# Side-chain edits in a minibinder against a Mesorhizobium gas vesicle protein

The target is a gas vesicle protein from an unclassified Mesorhizobium, and its sequence here may cover only one domain. Its site combines a helix face, an adjoining strand and nearby loops. The binder has 66 residues.

Target sequence: MDDQSQNEAARSAIEDRTDAFIRSLAEYANGAGLGVGITVLSHGMLVSGITMSNVDFFKQAKDKWSEATPLNGASEVAEDAKKLLLGHADNMMQLMRDFNAKGRDQDPPDFDLPVYLHLQDARIMAPGQPSIKVDYWRCRIDQISGFTLGQITD

Starting binder sequence: GSYIHTVPMQIKNDDGTYSPAAIVFEDGKIKEALAKTEKQKKILKSFIKHNFPPAKDKEVEDYVDN

In silico complex, binder last:
């Protein structure tokens, strides 16, 4: 089986296991910057938030990591490790930007098939507990067992 | 009676800021879609066509332009 046939089989398996509307929300978040309020059920918990692009999710994670103090303080080894992690994040973000731009240039837009949904302004809700604000959340689309449109707020 | 449900949205602009947008549903159907700029309206039109069959071009424009 050649690489093109294996890629097509992998894409079909994702489409078979994931909700098409949720994929569309992720596609438009990544490619067009569309943010939609949503509440999803994943692994027995409700997660509420506004959809966001994969690039923006990792930009926020990178910014938070760049402000962090390494566990061993200002050691040269710890600072070098931090620089490597930030560089890797930059490379990943550039790859995501390139894929998103490629799909956006088409008419109609033809965005990459997403595997993950990213949420901003997120809250986690579990039975018998107050909601927990986590600001940003990333989850696999194939692990969403239910959803409703709209963000739950206090 | 009818049940109205508003889904708040936002659209990221080229400068990194977000503009507000929304789709309003009545009894599970699109009643109204709100966006301010032509670029934002084009994004909403594309999203609605993709996800809410049997929406047609004129029906979608009626939702967005109002």

The binder's first strand pairs with the backbone around target Gly33 to Gly37, while its first helix lies against target Phe21, Leu25 and Tyr28. All structures and binding effects are computed from modelled interfaces, not measured. Each mutant is compared with the baseline, the best design up to that point. Edited residues always belong to the binder.

## The helix face and the neighbouring strands

Asn51→Leu replaces a helix residue that contacts target Phe21 and hydrogen-bonds to target Ser24. The mutant is predicted to be less able to bind. Leucine keeps the Phe21 contact but cannot form the hydrogen bond, and binder His50 now reaches target Ser24 and Glu27. The lost bond or leucine's greater bulk could be responsible.

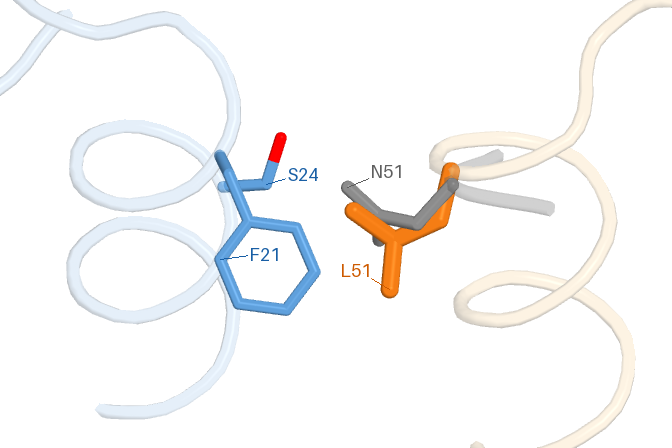
Asn51→Leu near target Phe21 and Ser24, with the old side chain in gray, the new one in orange and target residues in blue. Here and below, any dashes link polar atoms that lie close in one sampled model; the text follows the consensus of the predictions, so the two can differ.

Ser46→His alters a helix residue that rests against target Tyr28 and hydrogen-bonds to it. The predicted consequence for complex formation is little or no difference, and the baseline stands. Histidine preserves these interactions, suggesting that a larger polar group can do serine's job, although binder Met9 and Gln10 lose contact with target Leu34 and Gly35, respectively.

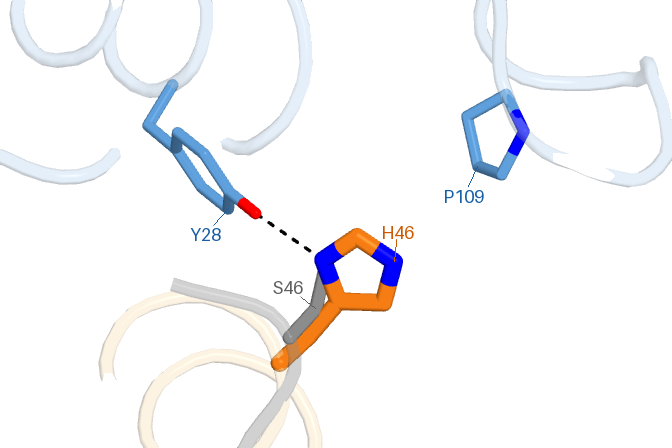
Ser46→His with target Tyr28 and Pro109.

Phe25→Val + Leu44→Pro changes a second-strand residue with no consistent target contact and a helix residue that grazes target Leu34. Predicted affinity falls sharply, and the model cannot place the mutant reliably on the target. Proline tends to break helices and valine may leave a cavity, so damage to the binder's fold is plausible, though neither edit is tested alone.

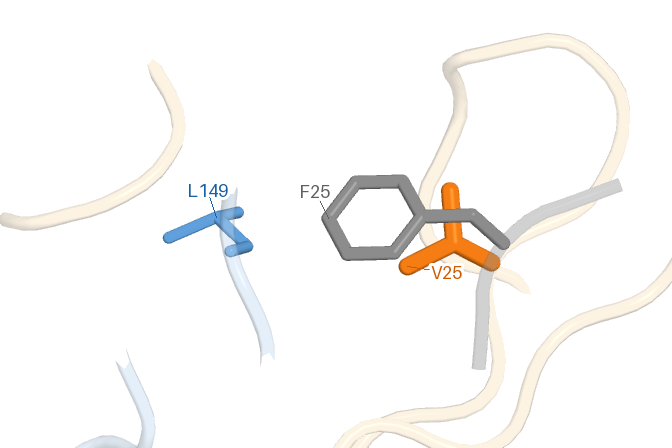
Phe25→Val near target Leu149, with the mutant superimposed on the baseline's pose.

Met9→Ala + Phe52→Tyr edits a strand residue lying against target Leu34 and Val36, and a loop residue lying against target Phe21. This mutant is expected to bind less well. Ala9 only brushes target Gly35 and Val36, and Tyr52 has no lasting contact. Thinner hydrophobic packing at both places may explain the loss.

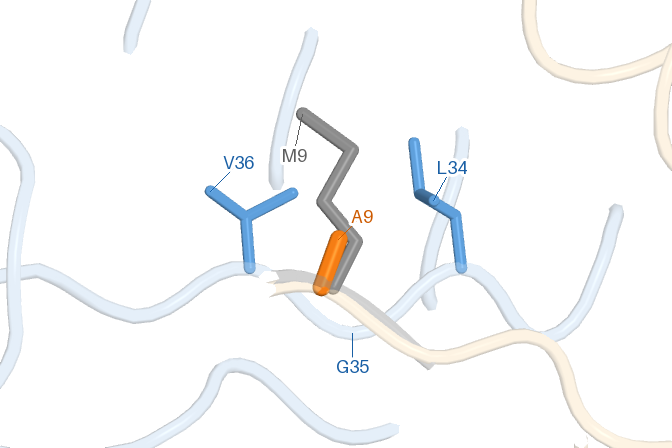
Met9→Ala with target Leu34, Gly35 and Val36.

Met9→Ala + Asn51→Ala again shortens the side chain facing target Leu34 and Val36, this time also removing the asparagine beside target Phe21 and Ser24. The predicted result is a gain, and the mutant becomes the baseline. Ala9 sits against Val36 and Ala51 against Phe21, while binder His50 picks up target Ser24 and Glu27. Those His50 contacts also appeared with Leu51, so they cannot be the whole explanation. Small side chains may let strand and helix settle together, and the Asn51 hydrogen bond appears dispensable.

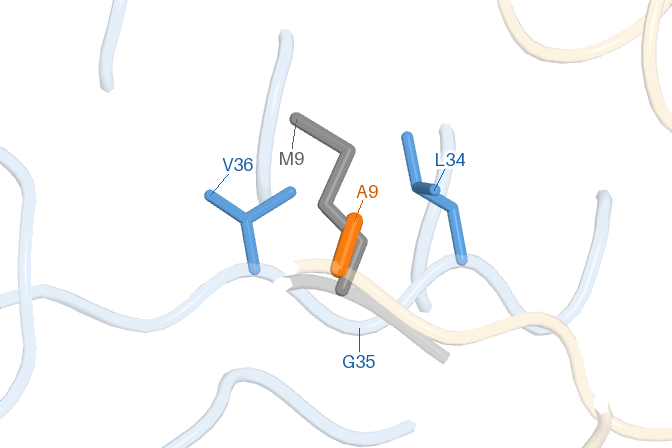
Met9→Ala with target Leu34, Gly35 and Val36.

Ile11→Tyr + Ser46→Thr replaces a strand residue touching target Leu34 and the serine bonded to target Tyr28. Modelled affinity drops steeply. Tyr11 still meets Leu34 and Thr46 contacts target Tyr28 and Pro109, but the hydrogen bonds from position 46 disappear, as does the packing of binder Lys12 on target Gly33. Threonine's branching may spoil a geometry that serine and histidine both allow, or tyrosine may crowd the strand.

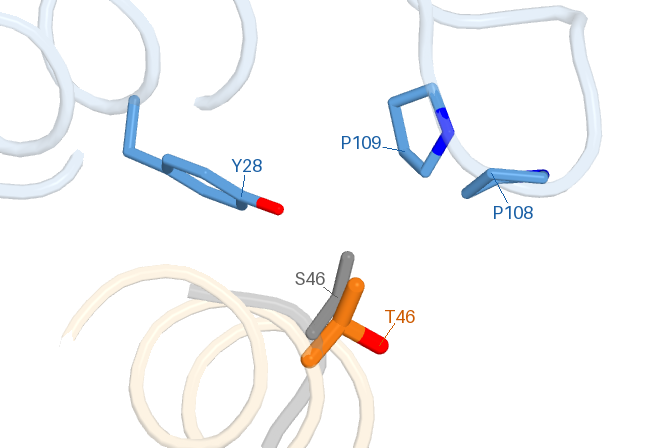
Ser46→Thr with target Tyr28, Pro108 and Pro109.

## The paired strand and its surroundings

Pro8→Asn + Ala55→Ile changes a strand residue whose backbone bonds to target Gly37, and a loop residue with no regular target contact. The mutant is predicted to be better able to bind, and both edits enter the baseline. Asn8 keeps the backbone bond and adds a hydrogen bond to target Gln151, while Ile55 remains uninvolved with the target. The added bond and relief from proline's rigid backbone are plausible causes, but an indirect contribution from Ile55 cannot be excluded.

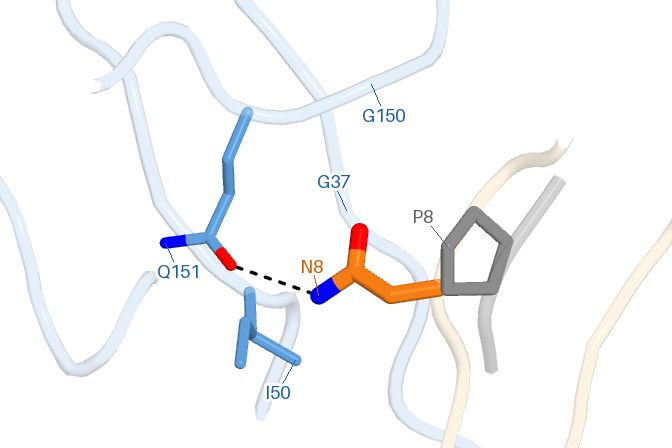
Pro8→Asn with target Gly37, Ile50, Gly150 and Gln151.

Asn8→Ser + Leu44→Phe exchanges the asparagine bonded to target Gly37 and Gln151, along with a leucine that touches target Leu34 in this baseline. The computed effect on binding is a loss. Ser8 retains only the backbone bond, Phe44 still contacts Leu34, and binder Lys12 no longer packs against target Asp56. Serine may be too short to reach Gln151, and the aromatic ring may displace nearby residues.

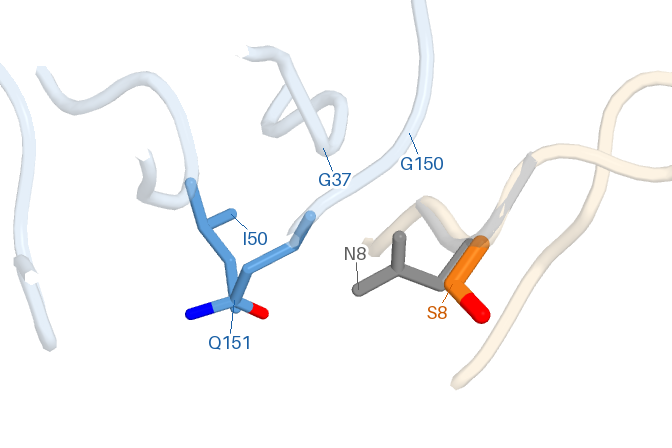
Asn8→Ser with target Gly37, Ile50, Gly150 and Gln151.

Ala9→Leu + Ala51→Leu enlarges the alanines facing target Val36 and Phe21. Predicted affinity falls a long way. Both leucines keep those contacts, Leu9 adds target Leu34, and binder Phe47 gains Val36. However, binder Gln10 loses its packing on target Gly35 and Ile50, and binder Lys12 its packing on target Asp56. The extra bulk probably disturbs the strand's fit, and the result agrees with the earlier poor showing of Leu51.

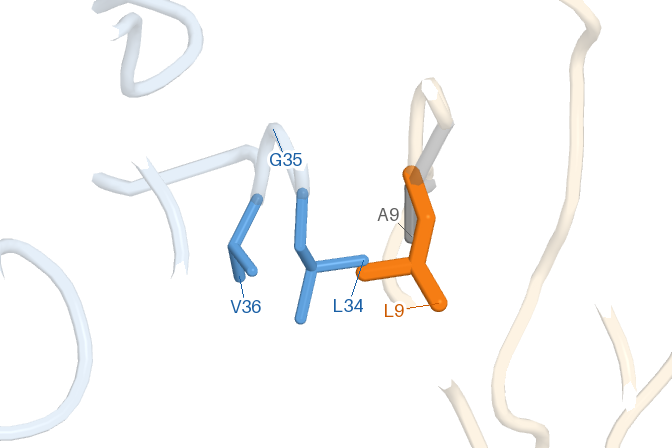
Ala9→Leu with target Leu34, Gly35 and Val36.

## The second helix, second strand and loop

Tyr63→Ile changes a residue in the binder's second helix that makes no sustained contact with the target. The mutant is predicted to bind better and becomes the baseline. Ile63 makes no such contact either, although binder Val7 now touches target Gly37. The effect is presumably indirect, since the contacts do not explain how it arises.

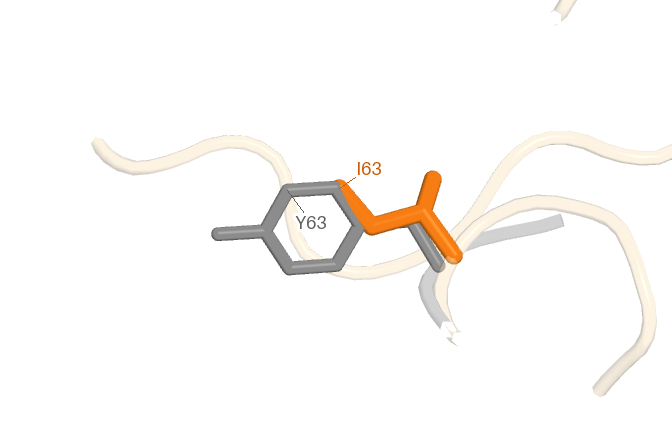
Tyr63→Ile, with no target residue close enough to be drawn.

Val7→Leu + Tyr18→Arg replaces a first-strand residue against target Gly37 and Leu149, and a second-strand residue hydrogen-bonded to target Gln120. The prediction for complex formation is a large loss. Leu7 trades Gly37 for target Val36, and Arg18 trades the Gln120 bond for a salt bridge with target Asp56. Binder Asn8 loses target Gln151 and binder Ala9 loses Val36. The longer leucine may push the strand out of position, and the new charge pair evidently does not compensate.

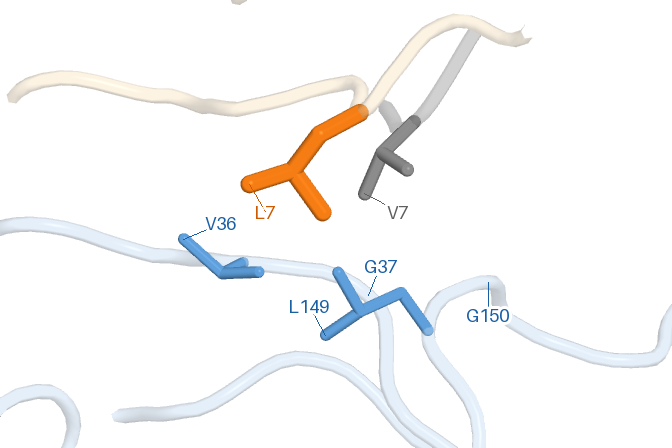
Val7→Leu with target Val36, Gly37, Leu149 and Gly150.

Tyr18→Phe removes just the hydroxyl from the residue bonded to target Gln120. Predicted affinity holds roughly steady, and tyrosine is retained. Phe18 only skims target Gly33, Asp56 and Gln120, and binder Val7 loses target Gly37. Both the Gln120 bond and that Gly37 contact therefore seem to contribute little.

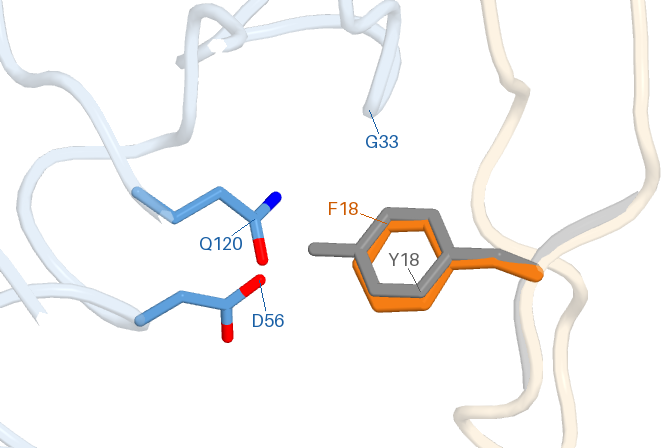
Tyr18→Phe with target Gly33, Asp56 and Gln120.

Phe52→Trp enlarges the loop aromatic that rests on target Phe21. The mutant is expected to bind about as well as the baseline, which is kept. Tryptophan meets the same residue and finds no new partner, suggesting room for a larger ring but no reward for it.

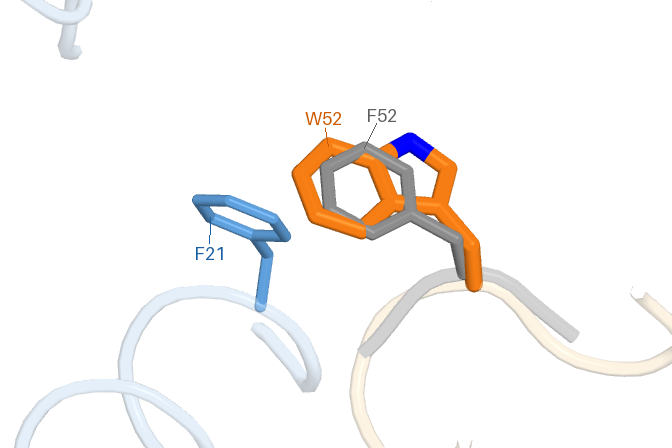
Phe52→Trp with target Phe21.

Lys12→Ala + Phe52→Leu removes the loop ring beside target Phe21 and shortens a lysine that bonds to the backbone of target Gly33 and forms a salt bridge with target Asp56. The predicted outcome is a large loss of binding. Ala12 keeps Gly33 but not Asp56, while Leu52 still reaches Phe21. Binder Ala9 and Gln10 lose packing on the target strand, and binder His50 gives up its bond to target Ser24 while gaining target Asp107 and Pro108. The missing salt bridge is a likely cause, though the missing ring may also matter.

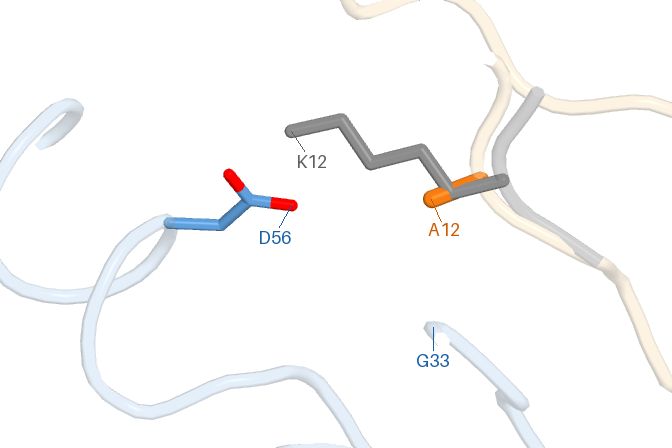
Lys12→Ala with target Gly33 and Asp56.

## Strand packing and the aromatic patch

Val7→Ile + Gln10→Glu edits the valine against target Gly37 and Leu149, and a glutamine that pairs with the backbone of target Gly35 and touches target Ile50. Computed affinity declines. Ile7 contacts target Leu149 and Gly150, while Glu10 keeps its contacts and adds a hydrogen bond to target Gln120. Binder Tyr18 loses its own Gln120 bond, binder Asn8 loses target Gln151, and binder Lys12 loses packing on target Asp56. As with Leu7, added bulk may shift the strand, although the new negative charge could also be at fault.

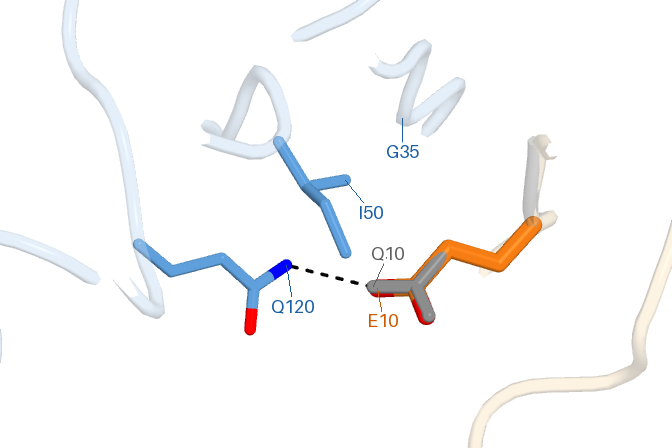
Gln10→Glu with target Gly35, Ile50 and Gln120.

His5→Phe + Ala9→Gly replaces a strand histidine bonded to the backbone of target Leu149, and the alanine against target Val36. The mutant is predicted to be a weaker binder. Phe5 packs against Leu149 without the bond, and Gly9 scarcely reaches target Gly35 and Val36. Binder Val7, Asn8 and Gln10 each lose a contact as well. Glycine's flexibility may loosen the strand, or the histidine bond may be needed to secure it.

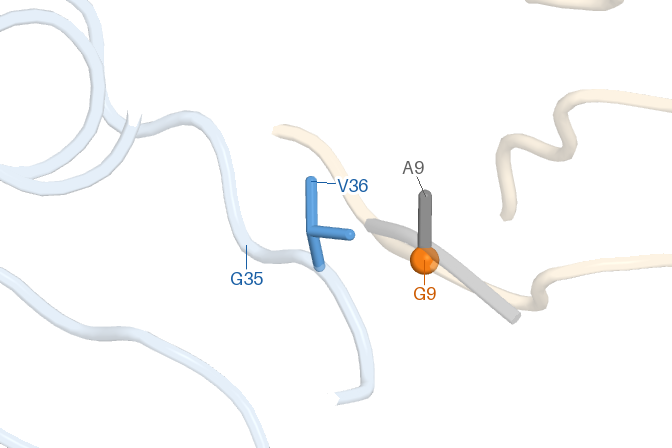
Ala9→Gly with target Gly35 and Val36.

Phe47→Leu changes a helix residue surrounded by target Phe21, Ser24, Leu25, Tyr28 and Leu34. The modelled consequence for binding is a severe loss. Leucine keeps every neighbour except Phe21. Because the edit is made alone, it is good evidence that this hydrophobic pocket needs the reach or flat surface of the ring.

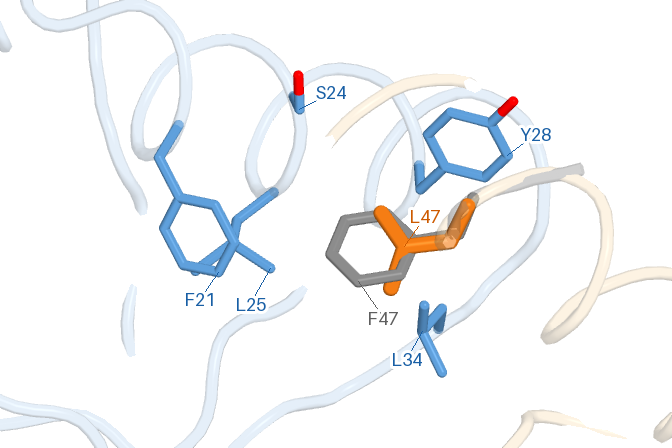
Phe47→Leu with target Phe21, Ser24, Leu25, Tyr28 and Leu34.

Asn8→His + Phe52→Tyr alters the residue bonded to target Gly37 and Gln151, and the ring against target Phe21. Predicted affinity is essentially unchanged, so the baseline stays. His8 keeps the backbone bond and exchanges Gln151 for packing on target Ile50, Tyr52 stays on Phe21, and binder Val7 loses Gly37. The Ile50 contact may offset the lost hydrogen bond, a compensation that Ser8 lacked.

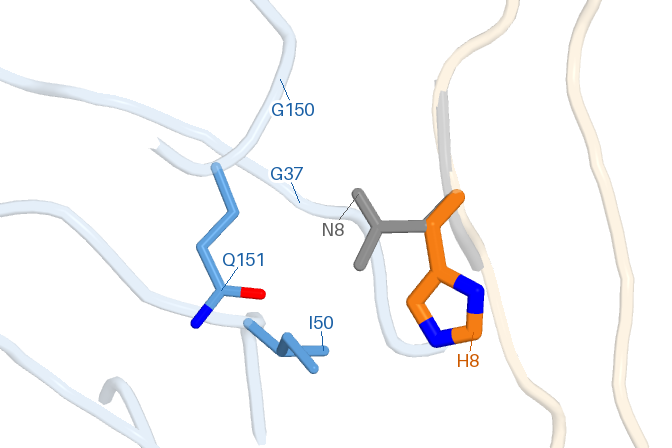
Asn8→His with target Gly37, Ile50, Gly150 and Gln151.

Leu44→Tyr + Phe52→Tyr edits the helix leucine, now only lightly touching target Leu34, and the loop ring on target Phe21. This mutant is expected to be less able to bind. Tyr44 packs against Leu34 and Tyr52 against Phe21, but binder Lys12 loses its packing on target Asp56, as it did with Phe44. Since Tyr52 was tolerated alongside His8, the ring at position 44 is the likelier cause.

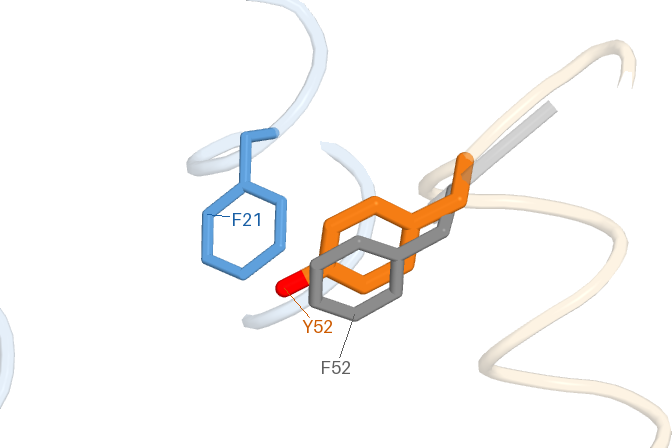
Phe52→Tyr with target Phe21.

## What the target wants from a binder

The best design carries Pro8→Asn + Met9→Ala + Asn51→Ala + Ala55→Ile + Tyr63→Ile. It is predicted to bind far better than the starting binder, with a confidently modelled interface.

Final binder sequence: GSYIHTVNAQIKNDDGTYSPAAIVFEDGKIKEALAKTEKQKKILKSFIKHAFPPIKDKEVEDIVDN

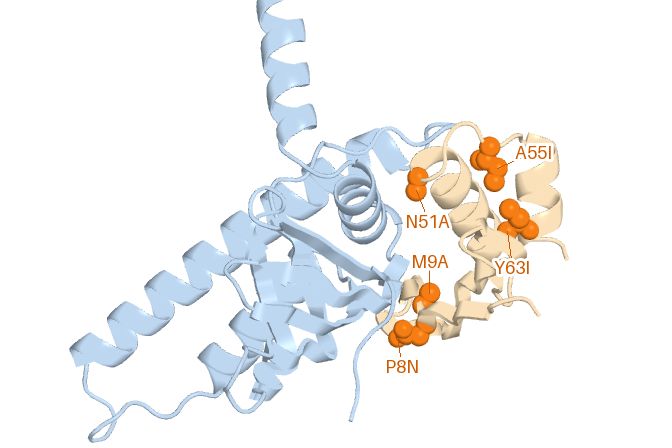
The final complex, with the target in pale blue, the binder in pale orange and side chains that differ from the start as orange spheres.

The predictions favor a closely paired strand, with binder positions 8, 10 and 12 bonded to the backbone of target Gly37, Gly35 and Gly33. Along it they favor compact valine at 7, asparagine or histidine at 8, alanine at 9, and lysine at 12 opposite target Asp56. Binder His5, Gln10 and Ile11 are best kept, although this strand evidence comes from combined edits.

On the helix side, the predictions favor phenylalanine at binder position 47 most clearly, along with a hydrogen-bonding serine or histidine at 46 for target Tyr28. Target Phe21 is best met by alanine at 51 and an aromatic ring at 52. Away from the target, isoleucine is preferred to tyrosine at 63.

The choices to avoid are leucine at binder positions 47 and 51 and, less certainly, proline or aromatics at 44, threonine at 46, larger side chains at 7, and glycine or leucine at 9. In these models, a new contact seldom pays when it comes at the expense of the strand's existing fit.